Researcher: The target is EspG, a bacterial protein associated with ESX secretion. The site for our nanobody spans helices, strands and loops.

Target sequence: MRFALSRLEFDLCWEHLKLGEYPTILTISSHGATSDERRALLAGAWRGLAARGLVERSDLDPRLAGWLELLARPEREVDARLRLDDGPRIRAVAAARRGHAVLAMLTTETLVLQRIDESGLADAVVSLLPTHQTPRSRSISLLATDLEKAASVAGASASKMELALRDNGVPRPDAQKIASVLGGVTRMGQFGTAVRPLRNGSPGPRVRGPYAVSFYDTEEGRWQFTRRPSGDGRDWSTLSPADHQRLVHSVSELLSATG

Starting nanobody: QVQLVESGGGLVQAGGSLRLSCAASGLAFFVFATGWFRQAPGKEREFVAAILLGGSTNYADSVKGRFTISRDNSKNTQYLQMNSLKPEDTAVYYCAASFSLNFRNARFYDYWGQGTQVTVSS

Modelled complex:
């Protein structure tokens, strides 16, 4: 089951349901330069929704309404910000509340809503990625500060990046790989998490995950990248070959660590 | 909501100084770099300066030694101090945030401010 809304229809539905502020990942601009223009635009969009059978007796379709209400105050969510081509980024969120879950995907033109399994939030967002191969390579971990110092020295130059990493004590094969991956990114994105525990039926404060899971696609394949706090008080960066299951595992691990 | 808001632009004579500010909200965990880009009429956006999450900085060659980027984590705000301004520094300046260490290329920035005009007169 699936709904597709224009941005104007989304704006209308959100206001009609009185849901308040948008979730950050789904924020859009208000339509209409004046109150009169806005009212006319929303009235037209309402008639359009009615013609599509999504309005009955001044009420939105109950499933559409229920999914938008879920998106407004989820108990658990995984968000994604994806750059998959030269076009606009895709913003997505997989959100769950009380045994129900919805995937929302927002482009420049439309919001697409789809029912998903509440146990599959990470899988839903990772499944938005195109198929890509997994590099045959080892994972590389290093202090985040060493990586950042090298990046700041190198600017955009892959050869300077390799040299700067080696100056920080990174072995040559690892330095070459990091420089090659960062210099060759064609698609990228980041997955984040948040939870909002309920107290007596009311949502509590939203708590975000302690880090994010990034992916980078290169000609060689798909890489996962994280910068994570460690027990030693320092952040570590890790660059790893990644297939679908590894990304899903990493995002699920982040979700379990959130809260 | 995630938002970047620039301020501090304006008109200044060559040789003068300006300080740009960029206030951010909703970016705390997953940003690897914040930076400044500028765009003169008819030109592509070009990199100016960046500060990485750990505090390391990088500058375009054209501004190195004249501009300083800094950050106040308590205010979730970054600053670009621009000294010894030249007419060629005239542009709209954009604050931006990236989820990638590829901080010199605009395509790796996911959040952008609306821009603030800087005009340097001779």
């Amino acid at each position: 089951m699936r709904f597709a809304l224009s941005r104007l229809e989304f704006d209308l539905c959100w206001e009609h349901l009185k849901l308040g502020e948008y979730p950050t990942i789904l924020t859009i601009s208000s339509h209409g330069a004046t109150s009169d223009e806005r009212r006319a635009l929303l009235a037209g969009a309402w008639r359009g929704l009615a013609a599509r059978g999504l309005v009955e007796r001044s009420d939105l379709d109950p499933r559409l309404a229920g999914w938008l209400e879920l998106l407004a105050r989820p108990e658990r969510e995984v968000d994604a910000r994806l750059r998959l081509d030269d076009g606009p980024r895709i913003r997505a969120v997989a959100a769950a509340r009380r045994g129900h879950a919805v995937l929302a995907m927002l482009t420049t033109e439309t919001l697409v809503l789809q029912r998903i399994d509440e146990s599959g939030l990470a899988d839903a967002v990772v499944s938005l990625l195109p198929t890509h191969q997994t590099p045959r390579s080892r994972s590389i971990s290093l202090l985040a500060t060493d990586l950042e110092k090298a990046a700041s020295v190198a600017g955009a130059s892959a050869s300077k990046m390799e040299l700067a990493l080696r100056d920080n004590g990174v072995p040559r094969p690892d330095a070459q790989k990091i420089a090659s991956v960062l210099g060759g990114v064609t698609r990228m994105g980041q997955f984040g998490t948040a939870v909002r525990p309920l107290r007596n039926g009311s949502p509590g404060p939203r708590v975000r995950g302690p880090y994010a899971v990034s992916f980078y696609d290169t000609e060689e394949g798909r890489w996962q990248f994280t910068r994570r706090p460690s027990g030693d008080g320092r952040d570590w960066s890790t660059l790893s070959p990644a297939d679908h299951q590894r990304l899903v595992h990493s995002v699920s691990e982040l979700l379990s660590a959130t809260g | 909501q995630v938002q970047l808001v620039e301020s501090g632009g304006g008109l200044v004579q060559a040789g003068g100084s300006l300080r740009l500010s960029c206030a951010a909200s909703g970016l705390a965990f997953f940003v690897f770099a914040t930076g400044w880009f500028r765009q003169a009429p008819g030109k592509e956006r070009e990199f100016v300066a960046a500060i990485l999450l750990g505090g390391s900085t990088n500058y375009a060659d054209s501004v190195k030694g004249r501009f300083t980027i800094s950050r106040d984590n308590s205010k979730n705000t970054q600053y670009l101090q621009m000294n010894s301004l030249k007419p060629e520094d005239t542009a709209v300046y954009y604050c931006a945030a990236s989820f990638s260490l590829n901080f010199r290329n605009a395509r790796f920035y996911d959040y952008w401010g609306q821009g603030t005009q800087v005009t340097v007169s001779s």

Modeller: Every effect on binding discussed here, like every structure, is computed rather than measured. Residues are numbered sequentially along each chain, without an antibody scheme.

Researcher: In CDR3, the binder's F108 rests against target V185 and M188. What does F108W do?

Modeller: The prediction is essentially unchanged, so the starting design remains our template. Tryptophan also reaches target R83 and T186, but binder V2 loses target T24, which may offset the extra contact.

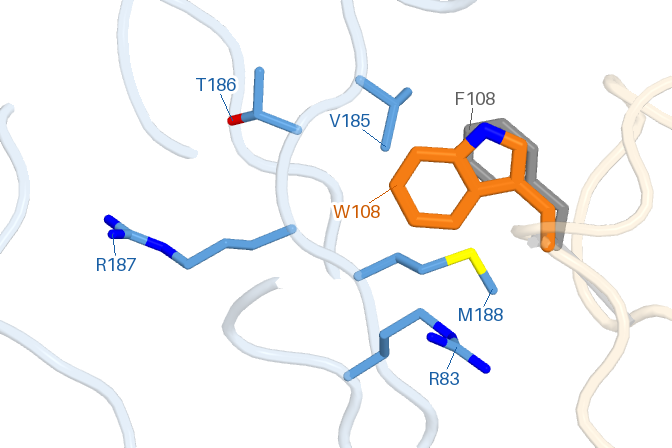
F108W near target R83, V185, T186 and M188, with the old side chain gray, the new one orange and the target blue. Here and below, any dashes link polar atoms that lie close in one sampled model; some don't hold up in repeat predictions, and the text doesn't count them.

Researcher: And F32K in CDR1? That phenylalanine lies against target F225 and R227.

Modeller: It is predicted to destabilize the complex. The nanobody sits differently, and the lysine finds no lasting partner. A positive charge probably suits this aromatic and arginine surface poorly.

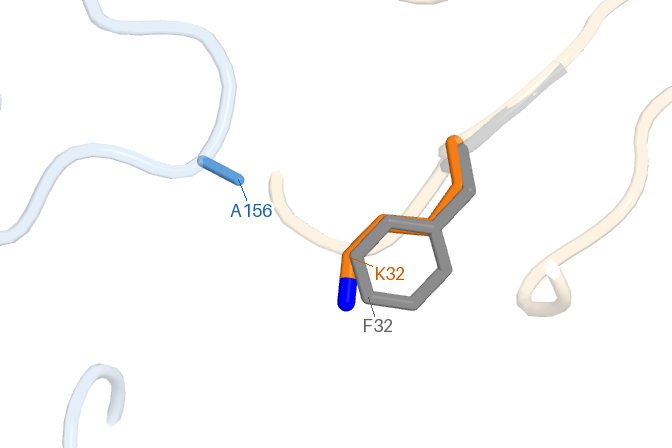
F32K near target A156, with the old binder laid onto the new pose.

Researcher: CDR3's N102 hydrogen-bonds to the backbone of target L182. What about N102L?

Modeller: It comes out ahead in the prediction and becomes the template. Leucine trades the hydrogen bond for packing against target L182 and V185, while binder F30 picks up target Y211. That nonpolar patch seems to welcome an aliphatic partner.

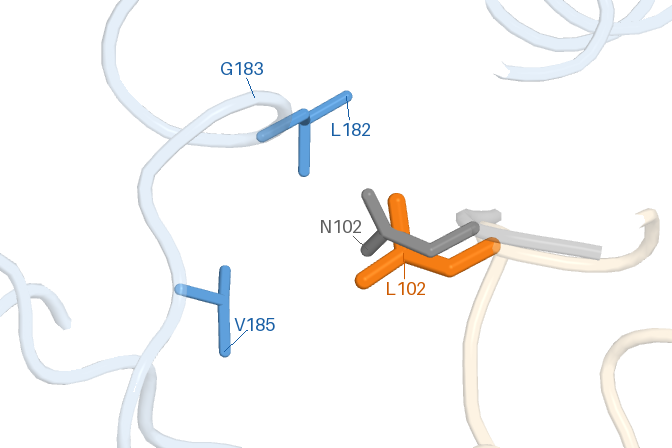
N102L beside target L182, G183 and V185.

Researcher: CDR1's F30 touches target Y211 and A212, with a backbone hydrogen bond to Q190. How does F30W fare?

Modeller: It brings a large predicted loss. Tryptophan only grazes target Q190 and A212, and the hydrogen bond disappears. The bigger ring may push the loop out of place.

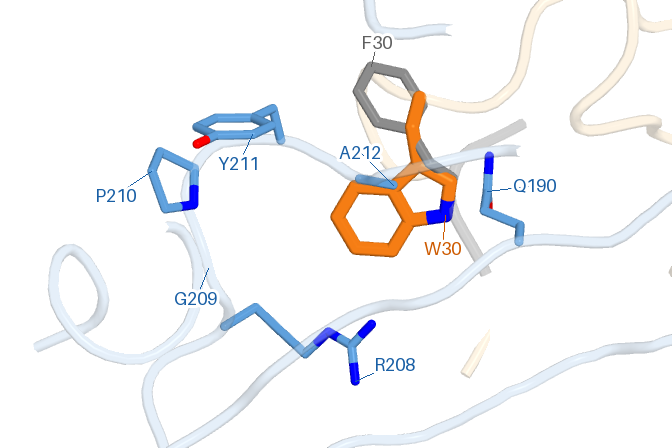
F30W with target Q190, R208, Y211 and A212.

Researcher: What about L102W, replacing the leucine that meets target L182 and V185?

Modeller: The mutant falls far behind in the prediction, with no reliable placement on the target. Tryptophan is probably too bulky for this patch.

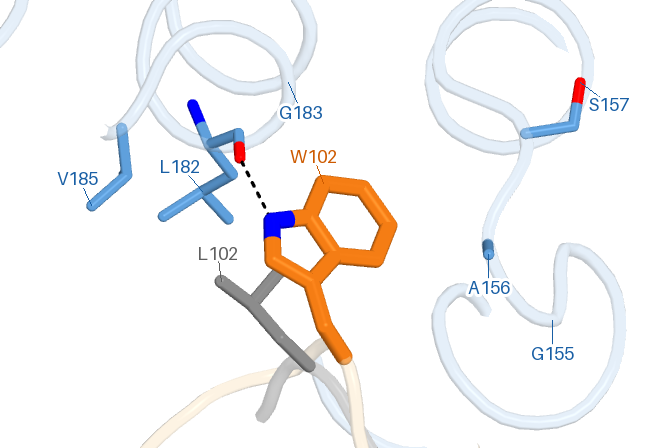
L102W among target G155, A156, L182 and V185.

Researcher: In CDR2, L52 contacts target E148, and T57 just brushes target S152. What does L52I/T57E give?

Modeller: It is predicted to destabilize the complex greatly, and the pose becomes uncertain. Isoleucine's branching might fit badly, or the glutamate might repel target E148; their effects can't be separated.

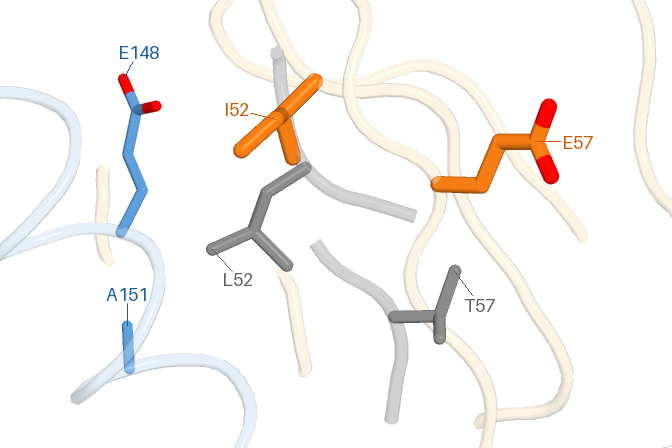
L52I/T57E near target E148 and A151.

Researcher: CDR2's S56 lightly touches target E148, K149 and S152. And S56R?

Modeller: A large predicted loss, without a trustworthy pose. Arginine could in principle pair with target E148, but its bulk or the nearby K149 may interfere.

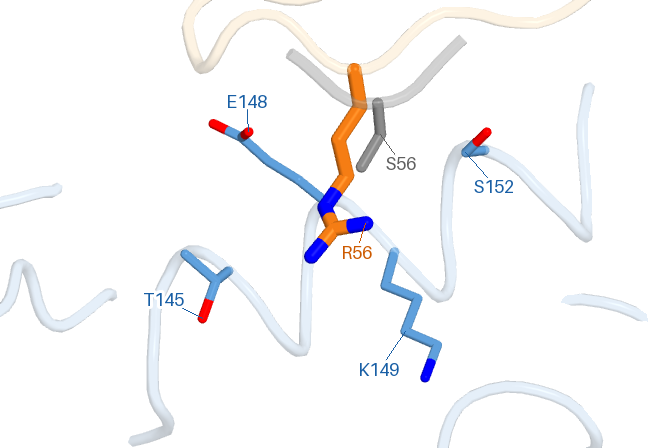
S56R with target T145, E148, K149 and S152.

Researcher: In the same loop, L53 leans on target R227. What happens with L53W?

Modeller: It comes out behind in the prediction. Tryptophan still lies against R227, so the contacts don't explain the drop.

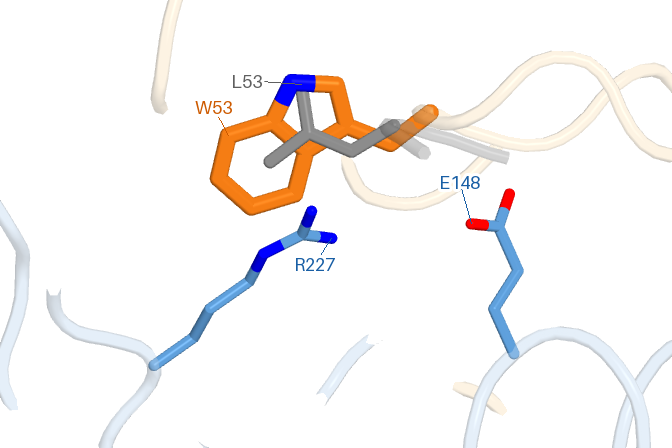
L53W beside target E148 and R227.

Researcher: How does L102Y do, at CDR3's contact with target L182 and V185?

Modeller: It is predicted to destabilize the complex severely, leaving no dependable pose. Together with the tryptophan result, this suggests room for leucine but not for a large aromatic ring.

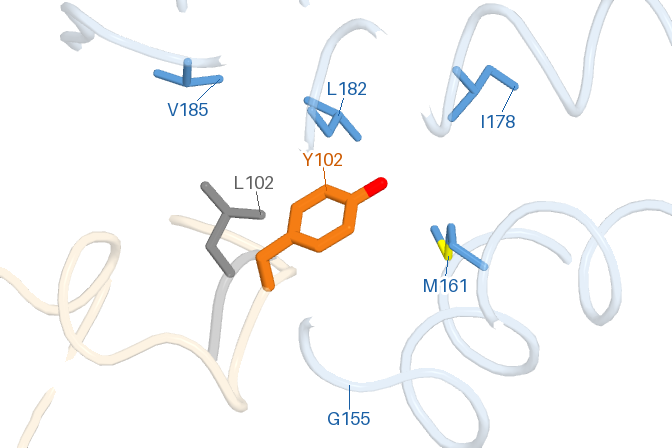
L102Y among target M161, I178, L182 and V185.

Researcher: L52N/L53Y replaces the CDR2 leucines touching target E148 and R227, respectively. What follows?

Modeller: A large predicted loss, and the nanobody can't be placed with confidence. Lost nonpolar packing at 52, added bulk at 53, or both could be responsible.

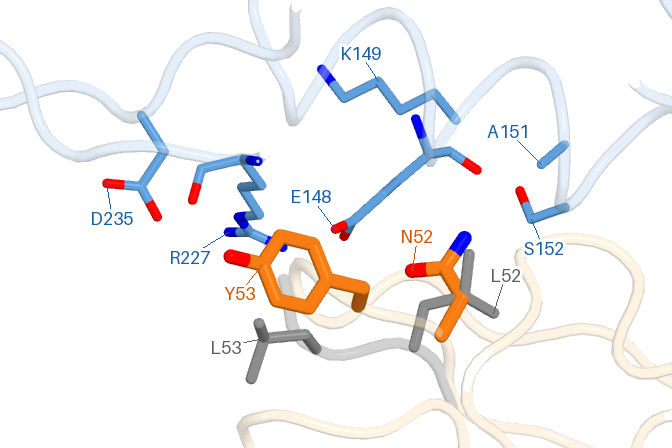
L52N/L53Y laid onto the earlier design's pose, near target E148, S152 and R227.

Researcher: Binder F32 sits against target F225 and R227, while CDR3's Y109 skims target R83 and R89. What about F32Y/Y109W?

Modeller: This mutant comes out far behind in the prediction, its pose unresolved. Burying a hydroxyl at 32 may be costly, but the larger ring at 109 could equally be the cause.

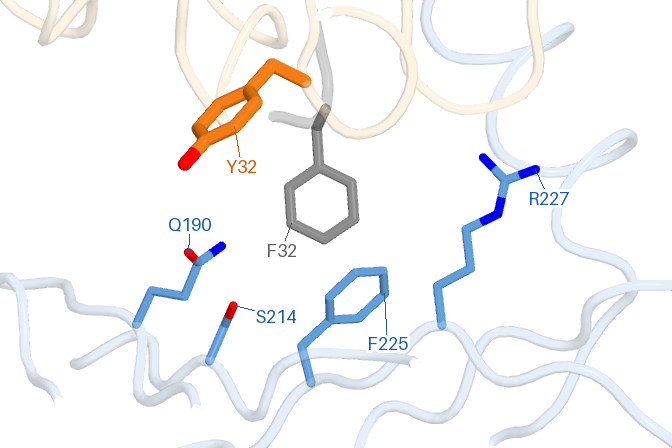
F32Y laid onto the earlier design's pose, near target Q190, S214, F225 and R227.

Researcher: CDR3's F99 covers target R81, M188, G189 and Q190, and L102 meets target L182 and V185. And F99L/L102W?

Modeller: The predicted loss is large, and no convincing pose emerges. L102W does similar damage alone, so this says little about F99L.

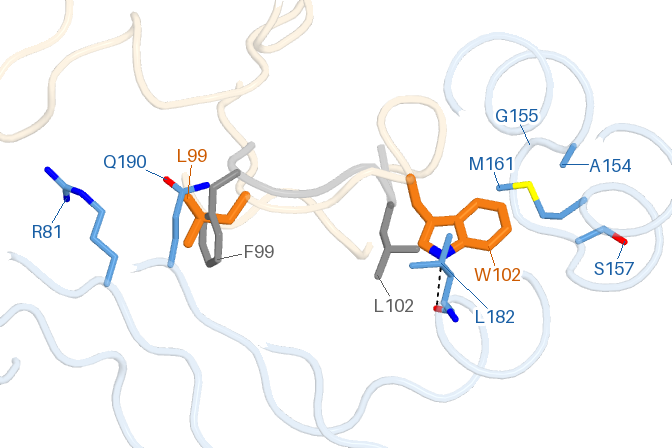
F99L/L102W with target R81, M161, L182 and Q190.

Researcher: What does F103R do? That CDR3 ring rests on target A151 and S152.

Modeller: It is predicted to destabilize the complex sharply, with no settled placement. These small helix residues probably offer a flat surface that suits a ring and does little to compensate a charge.

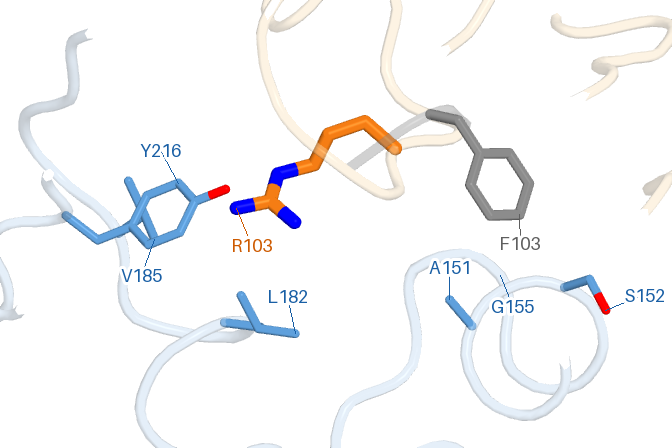
F103R laid onto the earlier design's pose, near target A151, S152 and G155.

Researcher: And Y109R, where the binder's tyrosine makes only glancing contact with target R83 and R89?

Modeller: It lands far behind in the prediction, and its contacts can't be reliably assigned. Repulsion from those target arginines is a plausible cause.

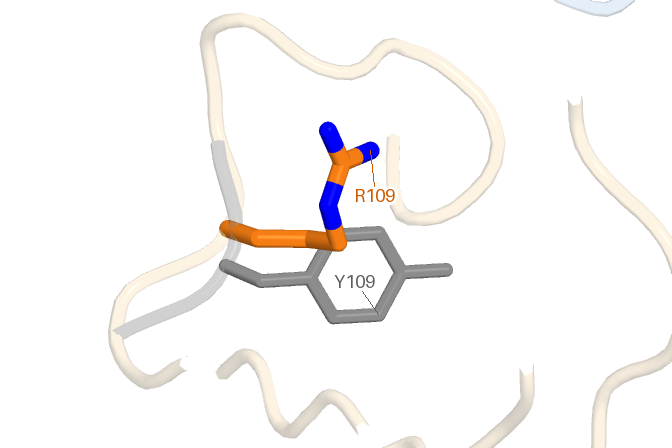
Y109R, with no target residue close enough to be drawn.

Researcher: In CDR3, S100 touches target M188 and Y216, while D110 contacts target R81 and forms salt bridges with R83 and R89. What about S100T/D110E?

Modeller: That pair is predicted to stabilize the complex and joins N102L in the template. T100 keeps the same partners. E110 retains the old contacts, adding salt bridges to target R81 and R91 and a backbone hydrogen bond to R89. Binder F99 gains a backbone hydrogen bond to target Q190, and binder R107 bonds to the backbone of target V185. Glutamate's longer reach probably suits the arginine cluster, though neither mutation can be credited alone.

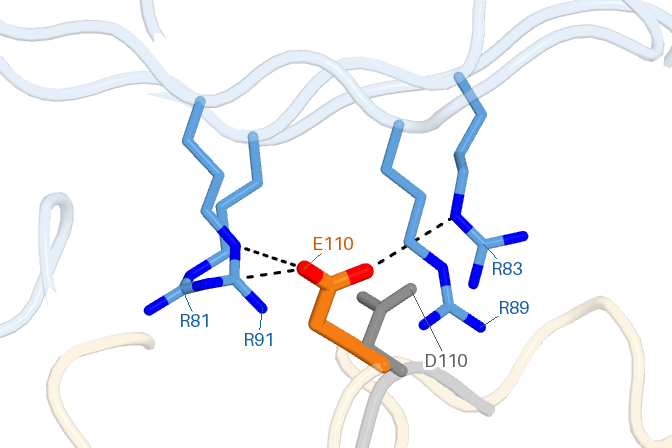
D110E with target R81, R83, R89 and R91.

Researcher: In this template, binder L52 contacts target E148 and S152, and L53 contacts target R227. How does L52F/L53P fare?

Modeller: It gives a large predicted loss. F52 adds target A151 and binder N58 packs against target S152, but P53 hardly reaches target E148 or R227. The new hydrogen bonds from binder F99 and R107 vanish, and binder R104 loses target A156. The ring or the rigid proline may shift CDR2 enough to unseat CDR3.

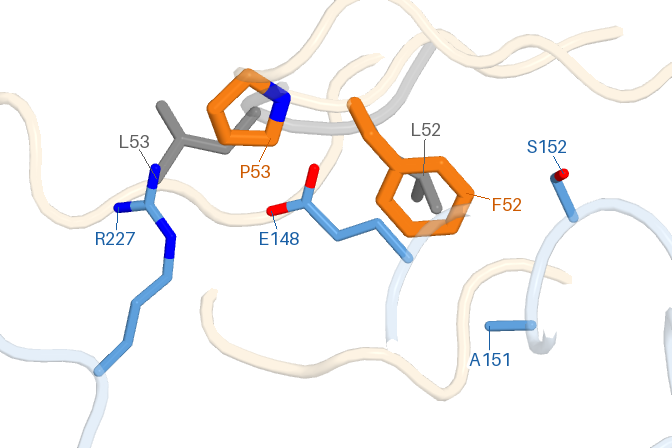
L52F/L53P near target E148, A151, S152 and R227.

Researcher: Which design is best overall?

Modeller: N102L/S100T/D110E, which comes out far ahead of the start in the prediction and has a confidently modelled interface.

Its sequence: QVQLVESGGGLVQAGGSLRLSCAASGLAFFVFATGWFRQAPGKEREFVAAILLGGSTNYADSVKGRFTISRDNSKNTQYLQMNSLKPEDTAVYYCAASFTLLFRNARFYEYWGQGTQVTVSS

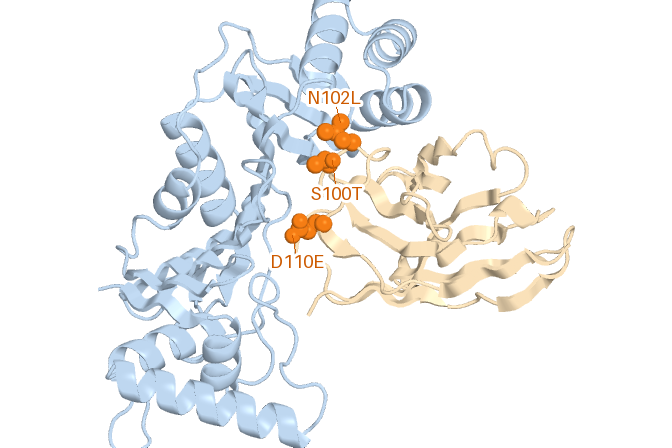
The whole final complex, with the target pale blue, the binder pale orange and the N102L/S100T/D110E side chains as orange spheres.

Researcher: What does this target want from a binder?

Modeller: The predictions favor an interface carried mainly by CDR3: leucine at 102 against target L182 and V185, phenylalanine at 103 on the helix at A151 and S152, and glutamate at 110 among target R81, R83, R89 and R91, accompanied by threonine at 100. Binder F99 and F108 cover the target strand from M188 to Q190, and 108 also tolerates tryptophan.

In the other loops, they favor keeping binder F30 by target Q190 and A212, F32 on target F225 and R227, and the leucines at 52 and 53, although 52 is never varied alone. They disfavor large aromatics at 102, tryptophan at 30 or 53, and positively charged side chains at 32, 56, 103 or 109.